# A helical minibinder against a BlaI/MecI/CopY family regulator

Our target was a transcriptional regulator of the BlaI/MecI/CopY family, from Bacteroidota. The site was a mostly helical surface, with hydrophobic side chains lying among charged ones, and a 72-residue minibinder faced it with two helices. Nothing here was measured in the laboratory: both structures and binding effects were computational predictions.

The target sequence was: MEALTKTEEKVMQILWAIRKGFVKDVIDGMPDPKPPYNTISSLIRILEKKGFVGHRAYGKTHEYFPTVSKLAYRKFTFQSFLTNYFEGSPEKVVSFMVNEEKLSADEIQRIVELLDKEEKPPKKTGHAD

The starting binder was: GPSPAETRELLRKLRIAIKIYRLFDNLARYYEANYDKDDEEDAKDAHELIGLFEAIRDVAGSAIQSLIEALQ

Computed backbone of the complex, before any changes:
Amino acid sequence: MEALTKTEEKVMQILWAIRKGFVKDVIDGMPDPKPPYNTISSLIRILEKKGFVGHRAYGKTHEYFPTVSKLAYRKFTFQSFLTNYFEGSPEKVVSFMVNEEKLSADEIQRIVELLDKEEKPPKKTGHAD
Amino acid sequence: GPSPAETRELLRKLRIAIKIYRLFDNLARYYEANYDKDDEEDAKDAHELIGLFEAIRDVAGSAIQSLIEALQ
Repeated sequence: MEALTKTEEKVMQILWAIRKGFVKDVIDGMPDPKPPYNTISSLIRILEKKGFVGHRAYGKTHEYFPTVSKLAYRKFTFQSFLTNYFEGSPEKVVSFMVNEEKLSADEIQRIVELLDKEEKPPKKTGHAD
Repeated sequence: GPSPAETRELLRKLRIAIKIYRLFDNLARYYEANYDKDDEEDAKDAHELIGLFEAIRDVAGSAIQSLIEALQ
């Protein structure tokens, strides 16, 4: 599995949310100002080549859908982070954070960013989440 | 018992260990609540990810215990 660029991940976030759609549907999910059609169409084709997206043909148009789940990608990014920075070791994560007087804000921020800001756990909720 | 300087350092480490514990416990709880329970592969991926978060949480928990003992 390959890592996605920020723009590629934004397209995937939309596709994961809508489950399937045409290029126009992905554009509709993008923030204003909306990107050009050809920009999004090209990104989706890159995502197909990377194995993240499949399609179903409807005449001359394609309906796209994810072939890699959001959760599978989050697992991949977290495992890659552990491997690249902490040799895959939970103990090294804790040891580094606790024992380093200059604990890098960048390293903490990378954990947070890899796990999606909307999914960050510091929320107090009244249900089992 | 520890010197005043040692006590300050142990308390700093304890504060960090508690933050790590809470972060990874909350992440584990979030993913436990947010996977497709009818999809066998999604469930497998969720439990593997949760297991990684819980392993980090549990190491932080052991560090908290050791730091509290060292403060006595």

Each variant carried one or more swaps in the binder and was compared with the current lead, the best design up to that point.

## The surface around target Lys75 and Phe78

We begin on the binder's second helix with Glu48Leu. The original glutamate formed a salt bridge with target Lys75. Computed binding went down, and the starting design remained the lead. The variant could not be placed reliably on the target, but a leucine cannot pair with a positive charge, so the missing salt bridge was the likely cost.

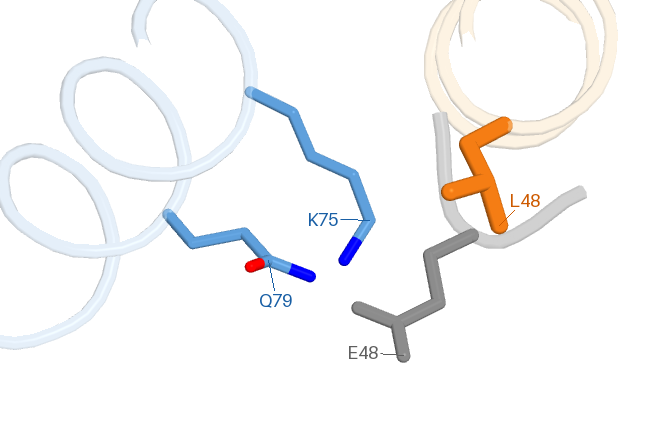
Binder Glu48Leu beside target Lys75 and Gln79, with the old side chain in gray, the new one in orange and target residues in blue. Only one of the repeated predictions is pictured each time, with dashes for its possible hydrogen bonds; the description keeps to bonds found in a majority of the models.

Next door, Leu49Phe replaced a leucine that rested against target Phe78. This swap lowered computed binding and was dropped. No dependable picture of the complex emerged. Two aromatic rings can pack well together, but this spot may have lacked room for a second one.

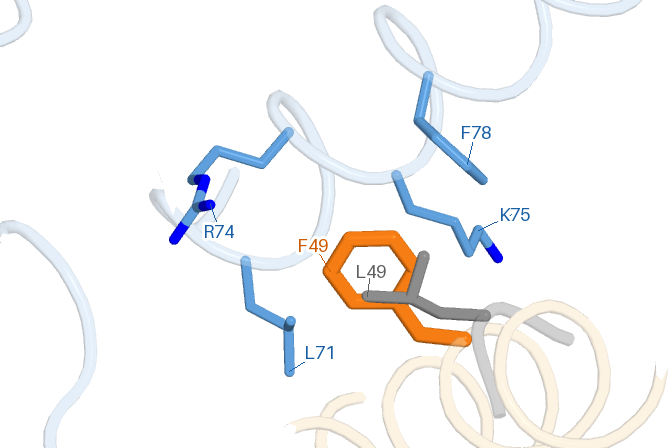
Binder Leu49Phe with target Leu71, Arg74, Lys75 and Phe78.

## The patch around target Met97 and Val98, and the interface edge

Now cross to the first helix, where Ile20Ala shortened a side chain that touched target Val94 and Met97. Computed binding rose sharply, and this variant became the current lead. The alanine still met Met97 but no longer reached Val94. Why would less contact help? Plausibly, the isoleucine was too bulky and kept the surrounding helix from settling against the target.

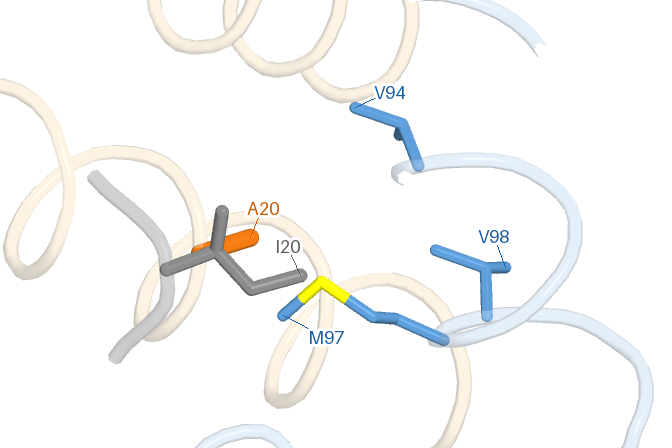
Binder Ile20Ala facing target Val94, Met97 and Val98.

With Ala20 in place, Asn26Arg changed a binder residue that had no lasting contact with the target. The result was a large drop in computed binding. The arginine reached the target's tail, lying against Lys123 and Lys124 and hydrogen bonding to the Lys123 backbone. Placing a positive charge among lysines, or restraining a probably flexible tail, may have cost more than those contacts returned.

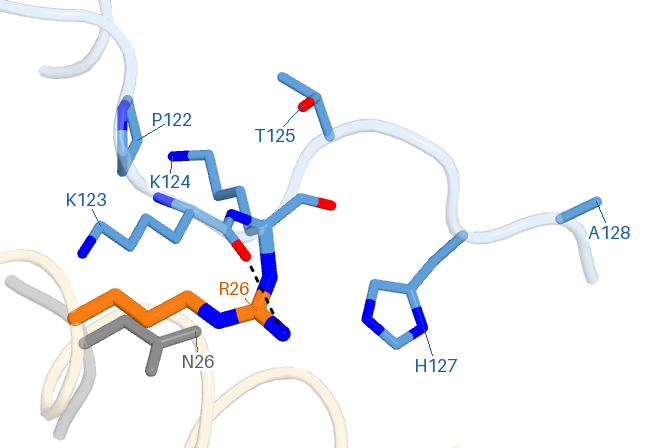
Binder Asn26Arg near target Pro122, Lys123, Lys124 and Thr125.

Ala63Leu, on the second helix, enlarged a residue that only grazed target Val94. Computed binding went up, so the lead now carried both Ala20 and Leu63. The leucine reached target Val98, probably extending the hydrophobic contact across a gap that alanine could not span. A hydrogen bond from binder Lys13 to target Asn99 disappeared at the same time.

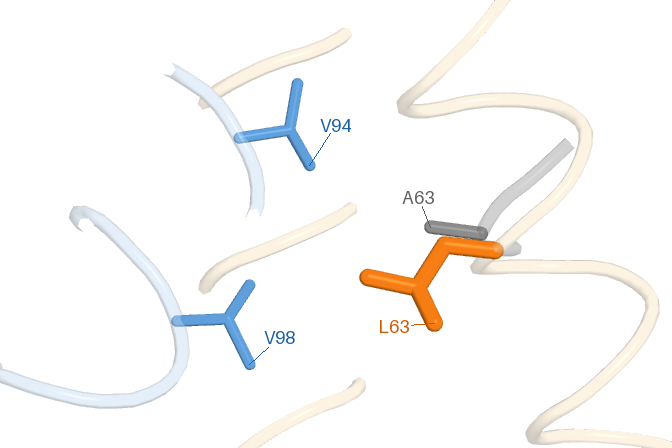
Binder Ala63Leu beside target Val94 and Val98.

That same lysine, still lying against target Val98, was changed in Lys13Met. Computed binding fell steeply, and the binder's placement became uncertain. Methionine would seem a natural partner for valine, so the contact alone did not explain this. The lysine's charge may have mattered near the target's acidic loop.

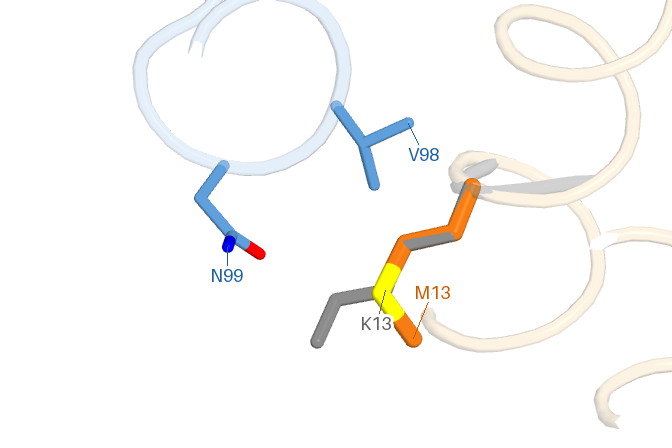
Binder Lys13Met, laid onto the earlier design's pose, with target Val98 and Asn99.

## The flanks at target Glu101 and Leu71

The next variant combined Arg12Lys/Ile16Lys/Leu27Ile/Leu49Met. In the lead, binder Arg12 formed a salt bridge with target Glu101 and a hydrogen bond to the backbone of target Val98. Binder Ile16 touched target Met97 and Val98, binder Leu27 met target Val112, and binder Leu49 lay against target Lys75 and Phe78. Together, the swaps sent computed binding far down. There was no trustworthy model of the complex, and with so much of the interface altered, no single swap could be blamed.

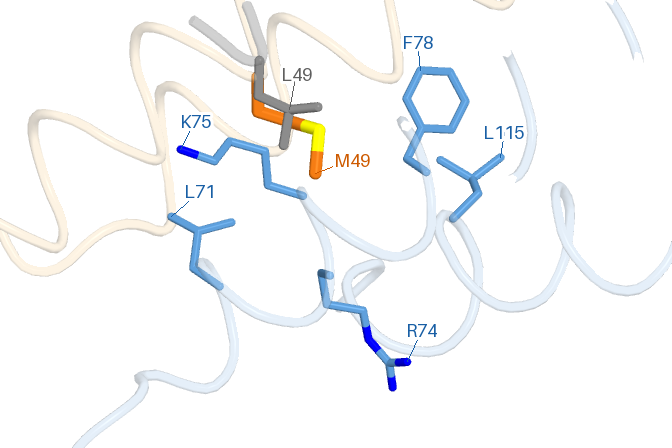
Binder Leu49Met among target Leu71, Arg74, Lys75, Phe78 and Leu115.

Tyr31Phe removed a hydroxyl group from the first helix. The tyrosine leaned on target Leu71 and Arg74 and hydrogen bonded to the backbone of target Leu115. Computed binding dropped a long way. Phenylalanine kept both ring contacts, but the hydrogen bond was gone and the binder shifted on the target. In this particular lead, the hydroxyl may have helped hold the helix in position.

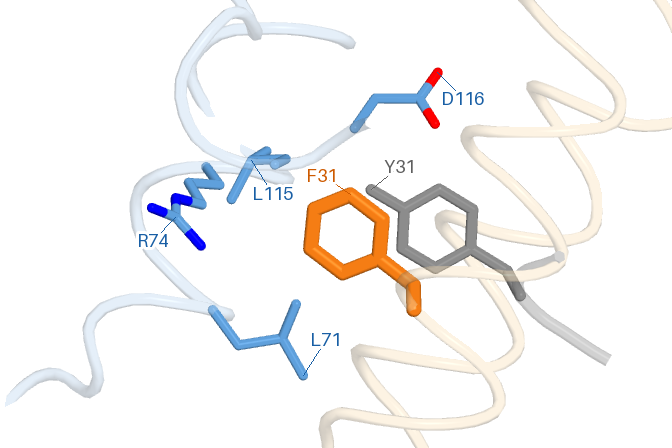
Binder Tyr31Phe with target Leu71, Arg74, Leu115 and Asp116.

Leu49Tyr returned to the binder leucine that sat against target Lys75 and Phe78. Here computed binding went down heavily, and the way the proteins met was left unclear. Both aromatic swaps at this position had now lost ground, suggesting a space shaped for leucine, where a ring was awkward and a buried hydroxyl perhaps more so.

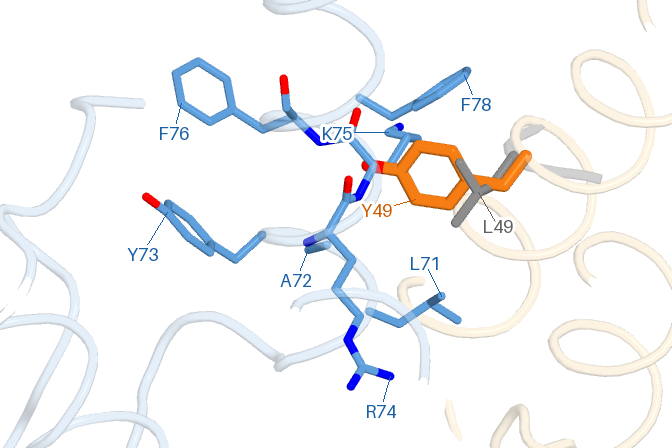
Binder Leu49Tyr, superimposed on the earlier design's pose, near target Leu71, Arg74, Lys75 and Phe78.

Asp42Glu lengthened an acidic side chain that touched target Leu71. Computed binding stayed about level, and the lead kept its aspartate. The glutamate still met Leu71, while binder Ala46 took over a contact with that leucine from binder Asp45. With the charge preserved, this edge apparently had room for an extra carbon.

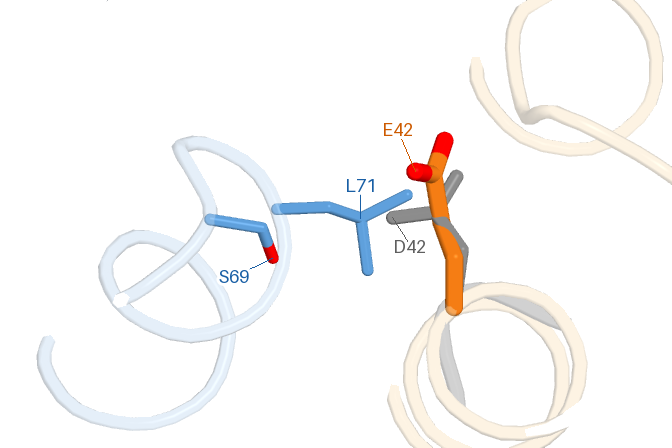
Binder Asp42Glu beside target Ser69 and Leu71.

At the other flank, Arg12Leu replaced the arginine that paired with target Glu101 and bonded to the backbone of target Val98. A large fall in computed binding followed. The leucine made no persistent contact with the target, and binder Leu27 also lost touch with target Val112. The arginine's reach, charge and hydrogen bonding had probably anchored this end of the interface.

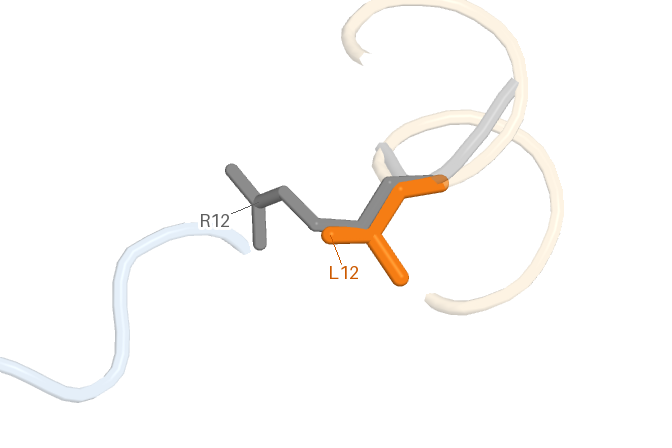
Binder Arg12Leu, with the old binder laid onto the new pose and no target residue close enough to be drawn.

Then came Arg12Met/Ala20Lys/Tyr31Phe/Leu63Ala. It changed that same arginine, the alanine against target Met97, the tyrosine bonded to target Leu115, and the leucine on target Val98. Computed binding sank far below the lead's, with no reliable arrangement of the two proteins. Lost polar bonds, a charge facing a hydrophobic patch and a shorter reach at binder position 63 could all have contributed, but their effects could not be separated.

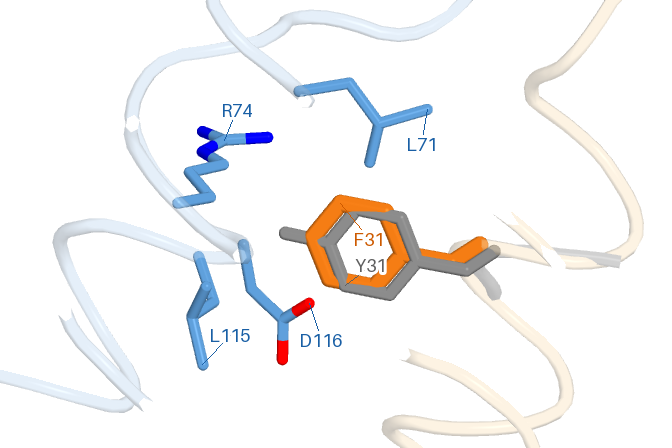
Binder Tyr31Phe, laid onto the earlier design's pose, with target Leu71, Arg74, Leu115 and Asp116.

## The binder's first helix, from target Glu100 to Leu115

Consider next Ser3Thr/Ile16Lys/Ala20Val/Phe53Leu. Binder Ser3 sat in a loop with no regular target partner. The isoleucine touched target Met97 and Val98, the alanine touched target Met97, and the phenylalanine, on the second helix, met target Phe78 and Leu115. Computed binding went up, and all four swaps passed into the new lead.

Binder Lys16 kept the Val98 contact and added a hydrogen bond to the backbone of target Glu100. Binder Val20 stayed against Met97, Leu53 kept only Phe78, and Thr3 remained free. Nearby, binder Phe24 gained target Ile111, and binder Leu27 moved from target Val112 to Leu115. Lysine may have suited this border because it offers a hydrocarbon stem and a polar tip. Still, no swap was tested alone, and Ile16Lys had also appeared in a losing combination.

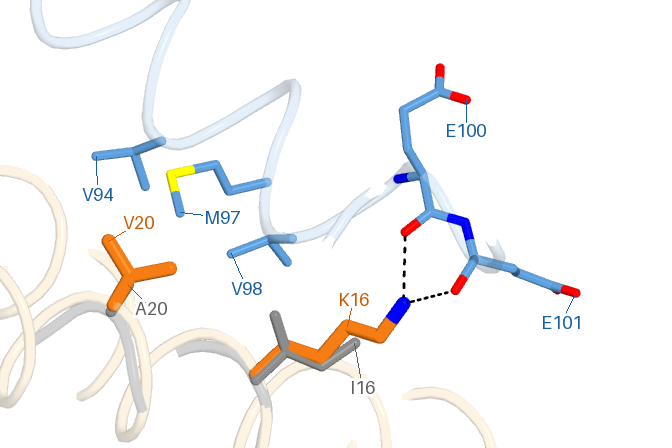
Binder Ile16Lys and Ala20Val with target Val94, Met97, Val98, Glu100 and Glu101.

On this lead, Leu27Thr put a smaller, more polar residue where leucine met target Leu115. Computed binding hardly moved, and the swap was not kept. Threonine still touched Leu115, and binder Leu23 and Phe24 closed in on it too, perhaps making up for the lost bulk. Meanwhile, Phe24 left target Ile111, and binder Tyr31 lost its hydrogen bond to the target backbone.

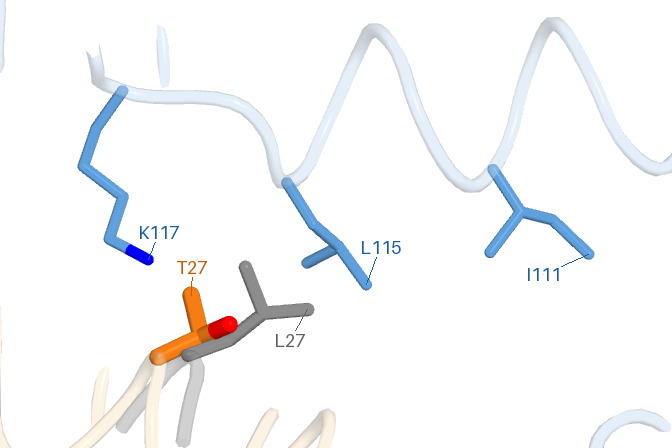
Binder Leu27Thr near target Ile111, Leu115 and Lys117.

One helical turn along, Tyr30Glu replaced a ring that lay against target Glu118. There was no real change in computed binding, so the lead stood. The new glutamate sat near target Asp116, and binder Glu9 came close to target Glu101, both pairings of like charges. Binder Leu27 gained contact with Asp116, while binder Phe24 lost target Ile111. Exposure to water at these edges may have softened the repulsion.

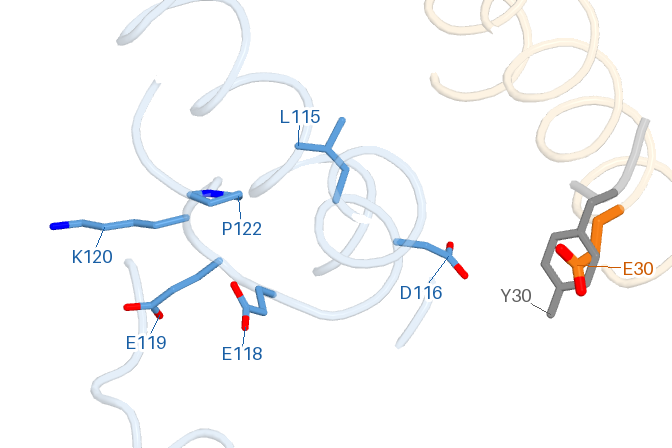
Binder Tyr30Glu with target Leu115, Asp116, Glu118 and Glu119.

Tyr31Phe was then made in the current lead, where the tyrosine touched target Leu71 and Leu115 and bonded to the latter's backbone. Computed binding held roughly steady, and the tyrosine stayed. Phenylalanine met target Leu71 and Arg74. Binder Leu27 moved from target Leu115 back to Val112, and binder Phe24 and Tyr30 lost target Ile111 and Glu118, respectively. Recall that this very swap had been costly earlier. The hydroxyl's value seemed to depend on the rest of the interface.

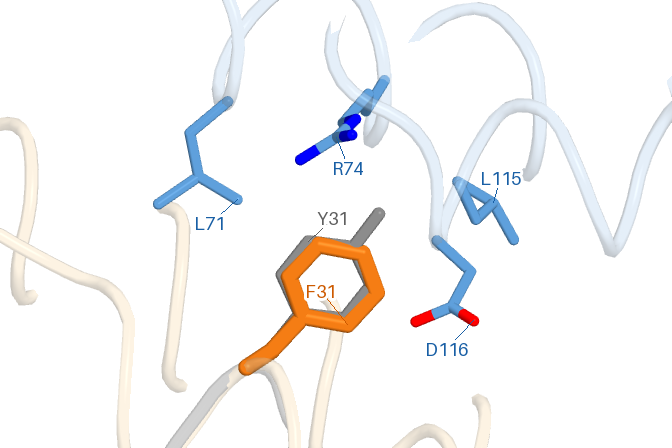
Binder Tyr31Phe beside target Leu71, Arg74, Leu115 and Asp116.

## Both binder helices and the target's Pro90 to Val94 stretch

Another variant joined Tyr31Phe/Ala33Glu/Leu49Ile/Ile56Glu. Binder Tyr31 had the contacts we just met, and Ala33 had no stable ones. Binder Leu49 lay among target Lys75, Phe78 and Leu115, and binder Ile56 among target Phe78, Pro90 and Val93. Computed binding plunged, and the binder could not be positioned with any certainty. Since Tyr31Phe alone had been neutral in this lead, suspicion fell on the other swaps or their combination. A charge in the hydrophobic surroundings of position 56 was a plausible cause, though it was never isolated.

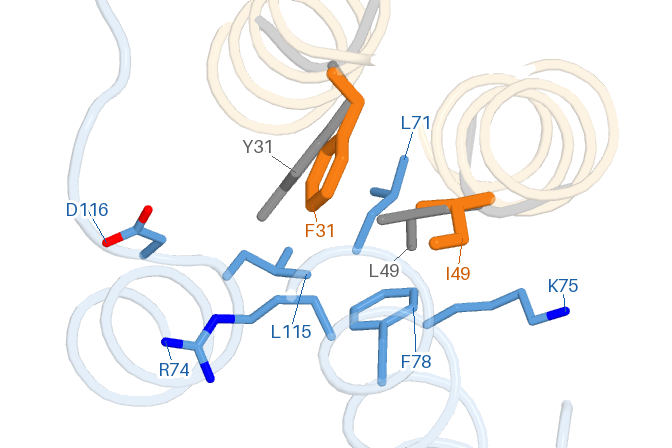
Binder Tyr31Phe and Leu49Ile, laid onto the earlier design's pose, with target Leu71, Lys75, Phe78 and Leu115.

Val59Arg exchanged a compact residue, in contact with target Glu91 and Val94, for a long, positive one. Computed binding went down by a wide margin. You might have expected a salt bridge to Glu91, but the binder was modelled in a different position, with the arginine touching target Lys102 and pairing with target Glu107. The original site probably could not accommodate so large a side chain.

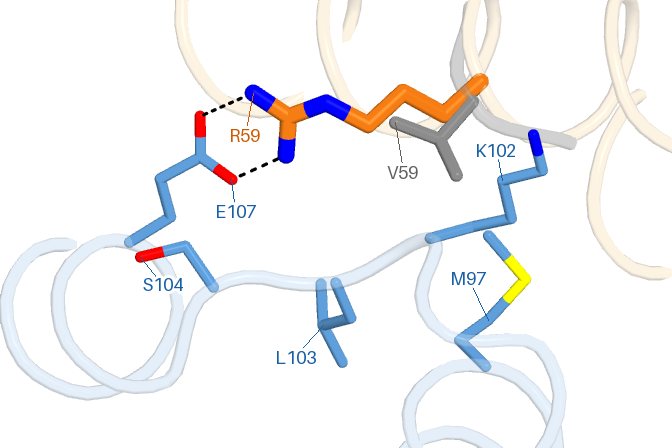
Binder Val59Arg, with the old binder laid onto the new pose, near target Met97, Lys102 and Glu107.

Leu23Lys/Tyr31Gln/Asp38Val/Val59Ala spread its swaps over both helices and the loop between them. Binder Leu23 only brushed target Met97, Ile108 and Val112, and binder Asp38 had no consistent partner. The tyrosine held target Leu71 and Leu115, and the valine met target Glu91 and Val94. This set cut computed binding severely and yielded no dependable complex. A new charge near hydrophobic residues and the loss of ring and valine packing were all possible reasons.

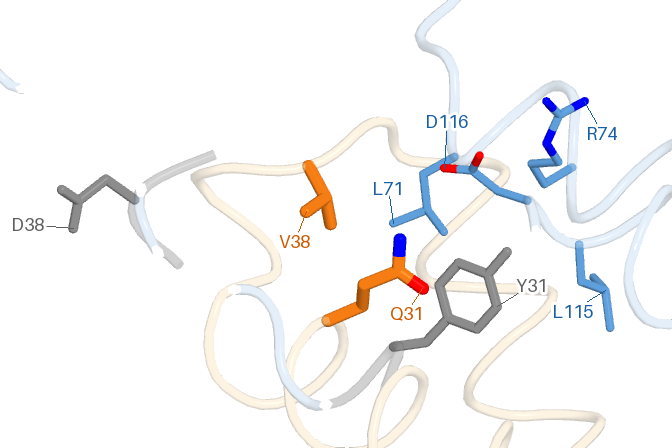
Binder Tyr31Gln and Asp38Val, superimposed on the earlier design's pose, with target Leu71, Arg74, Leu115 and Asp116.

## The whole interface

The best design overall carried Ser3Thr/Ile16Lys/Ile20Val/Phe53Leu/Ala63Leu relative to the start. Its computed binding was far higher than the starting design's, and its interface was predicted with confidence.

Its sequence was: GPTPAETRELLRKLRKAIKVYRLFDNLARYYEANYDKDDEEDAKDAHELIGLLEAIRDVAGSLIQSLIEALQ

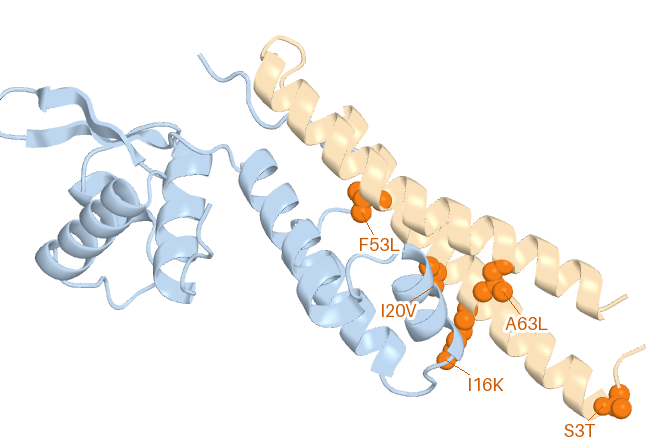
The whole final complex, with the target in pale blue, the binder in pale orange and the side chains that differ from the start as orange spheres.

So what did this target want from a binder? The predictions favored a hydrophobic face with carefully sized side chains. Binder Phe24, Leu49, Leu52, Leu53 and Ile56 surrounded target Phe78, while binder Ala55, Val59 and Ala60 covered target Pro90 and Val94. Leucine was preferred over aromatic rings at binder position 49, and over alanine at 63, where it reached target Val98. At binder position 20, facing target Met97, alanine did much better than isoleucine, and valine served within the best combination.

Around that face, the predictions favored polar residues with suitable partners: binder Glu48, alongside Asp45, at target Lys75, and lysines at binder positions 13 and 16 near target Val98, although Lys16 was only tested with other swaps. Arginine was strongly preferred to leucine at binder position 12, even though its bridge to target Glu101 was not among the final contacts. Tyrosine was the safer ring at binder position 31, whereas positions 27, 30 and 42 each tolerated a single swap.

The changes to avoid, by these predictions, were aromatic bulk at binder position 49, arginine at 26 or 59, and hydrophobic replacements for the charged residues at 12, 13 and 48.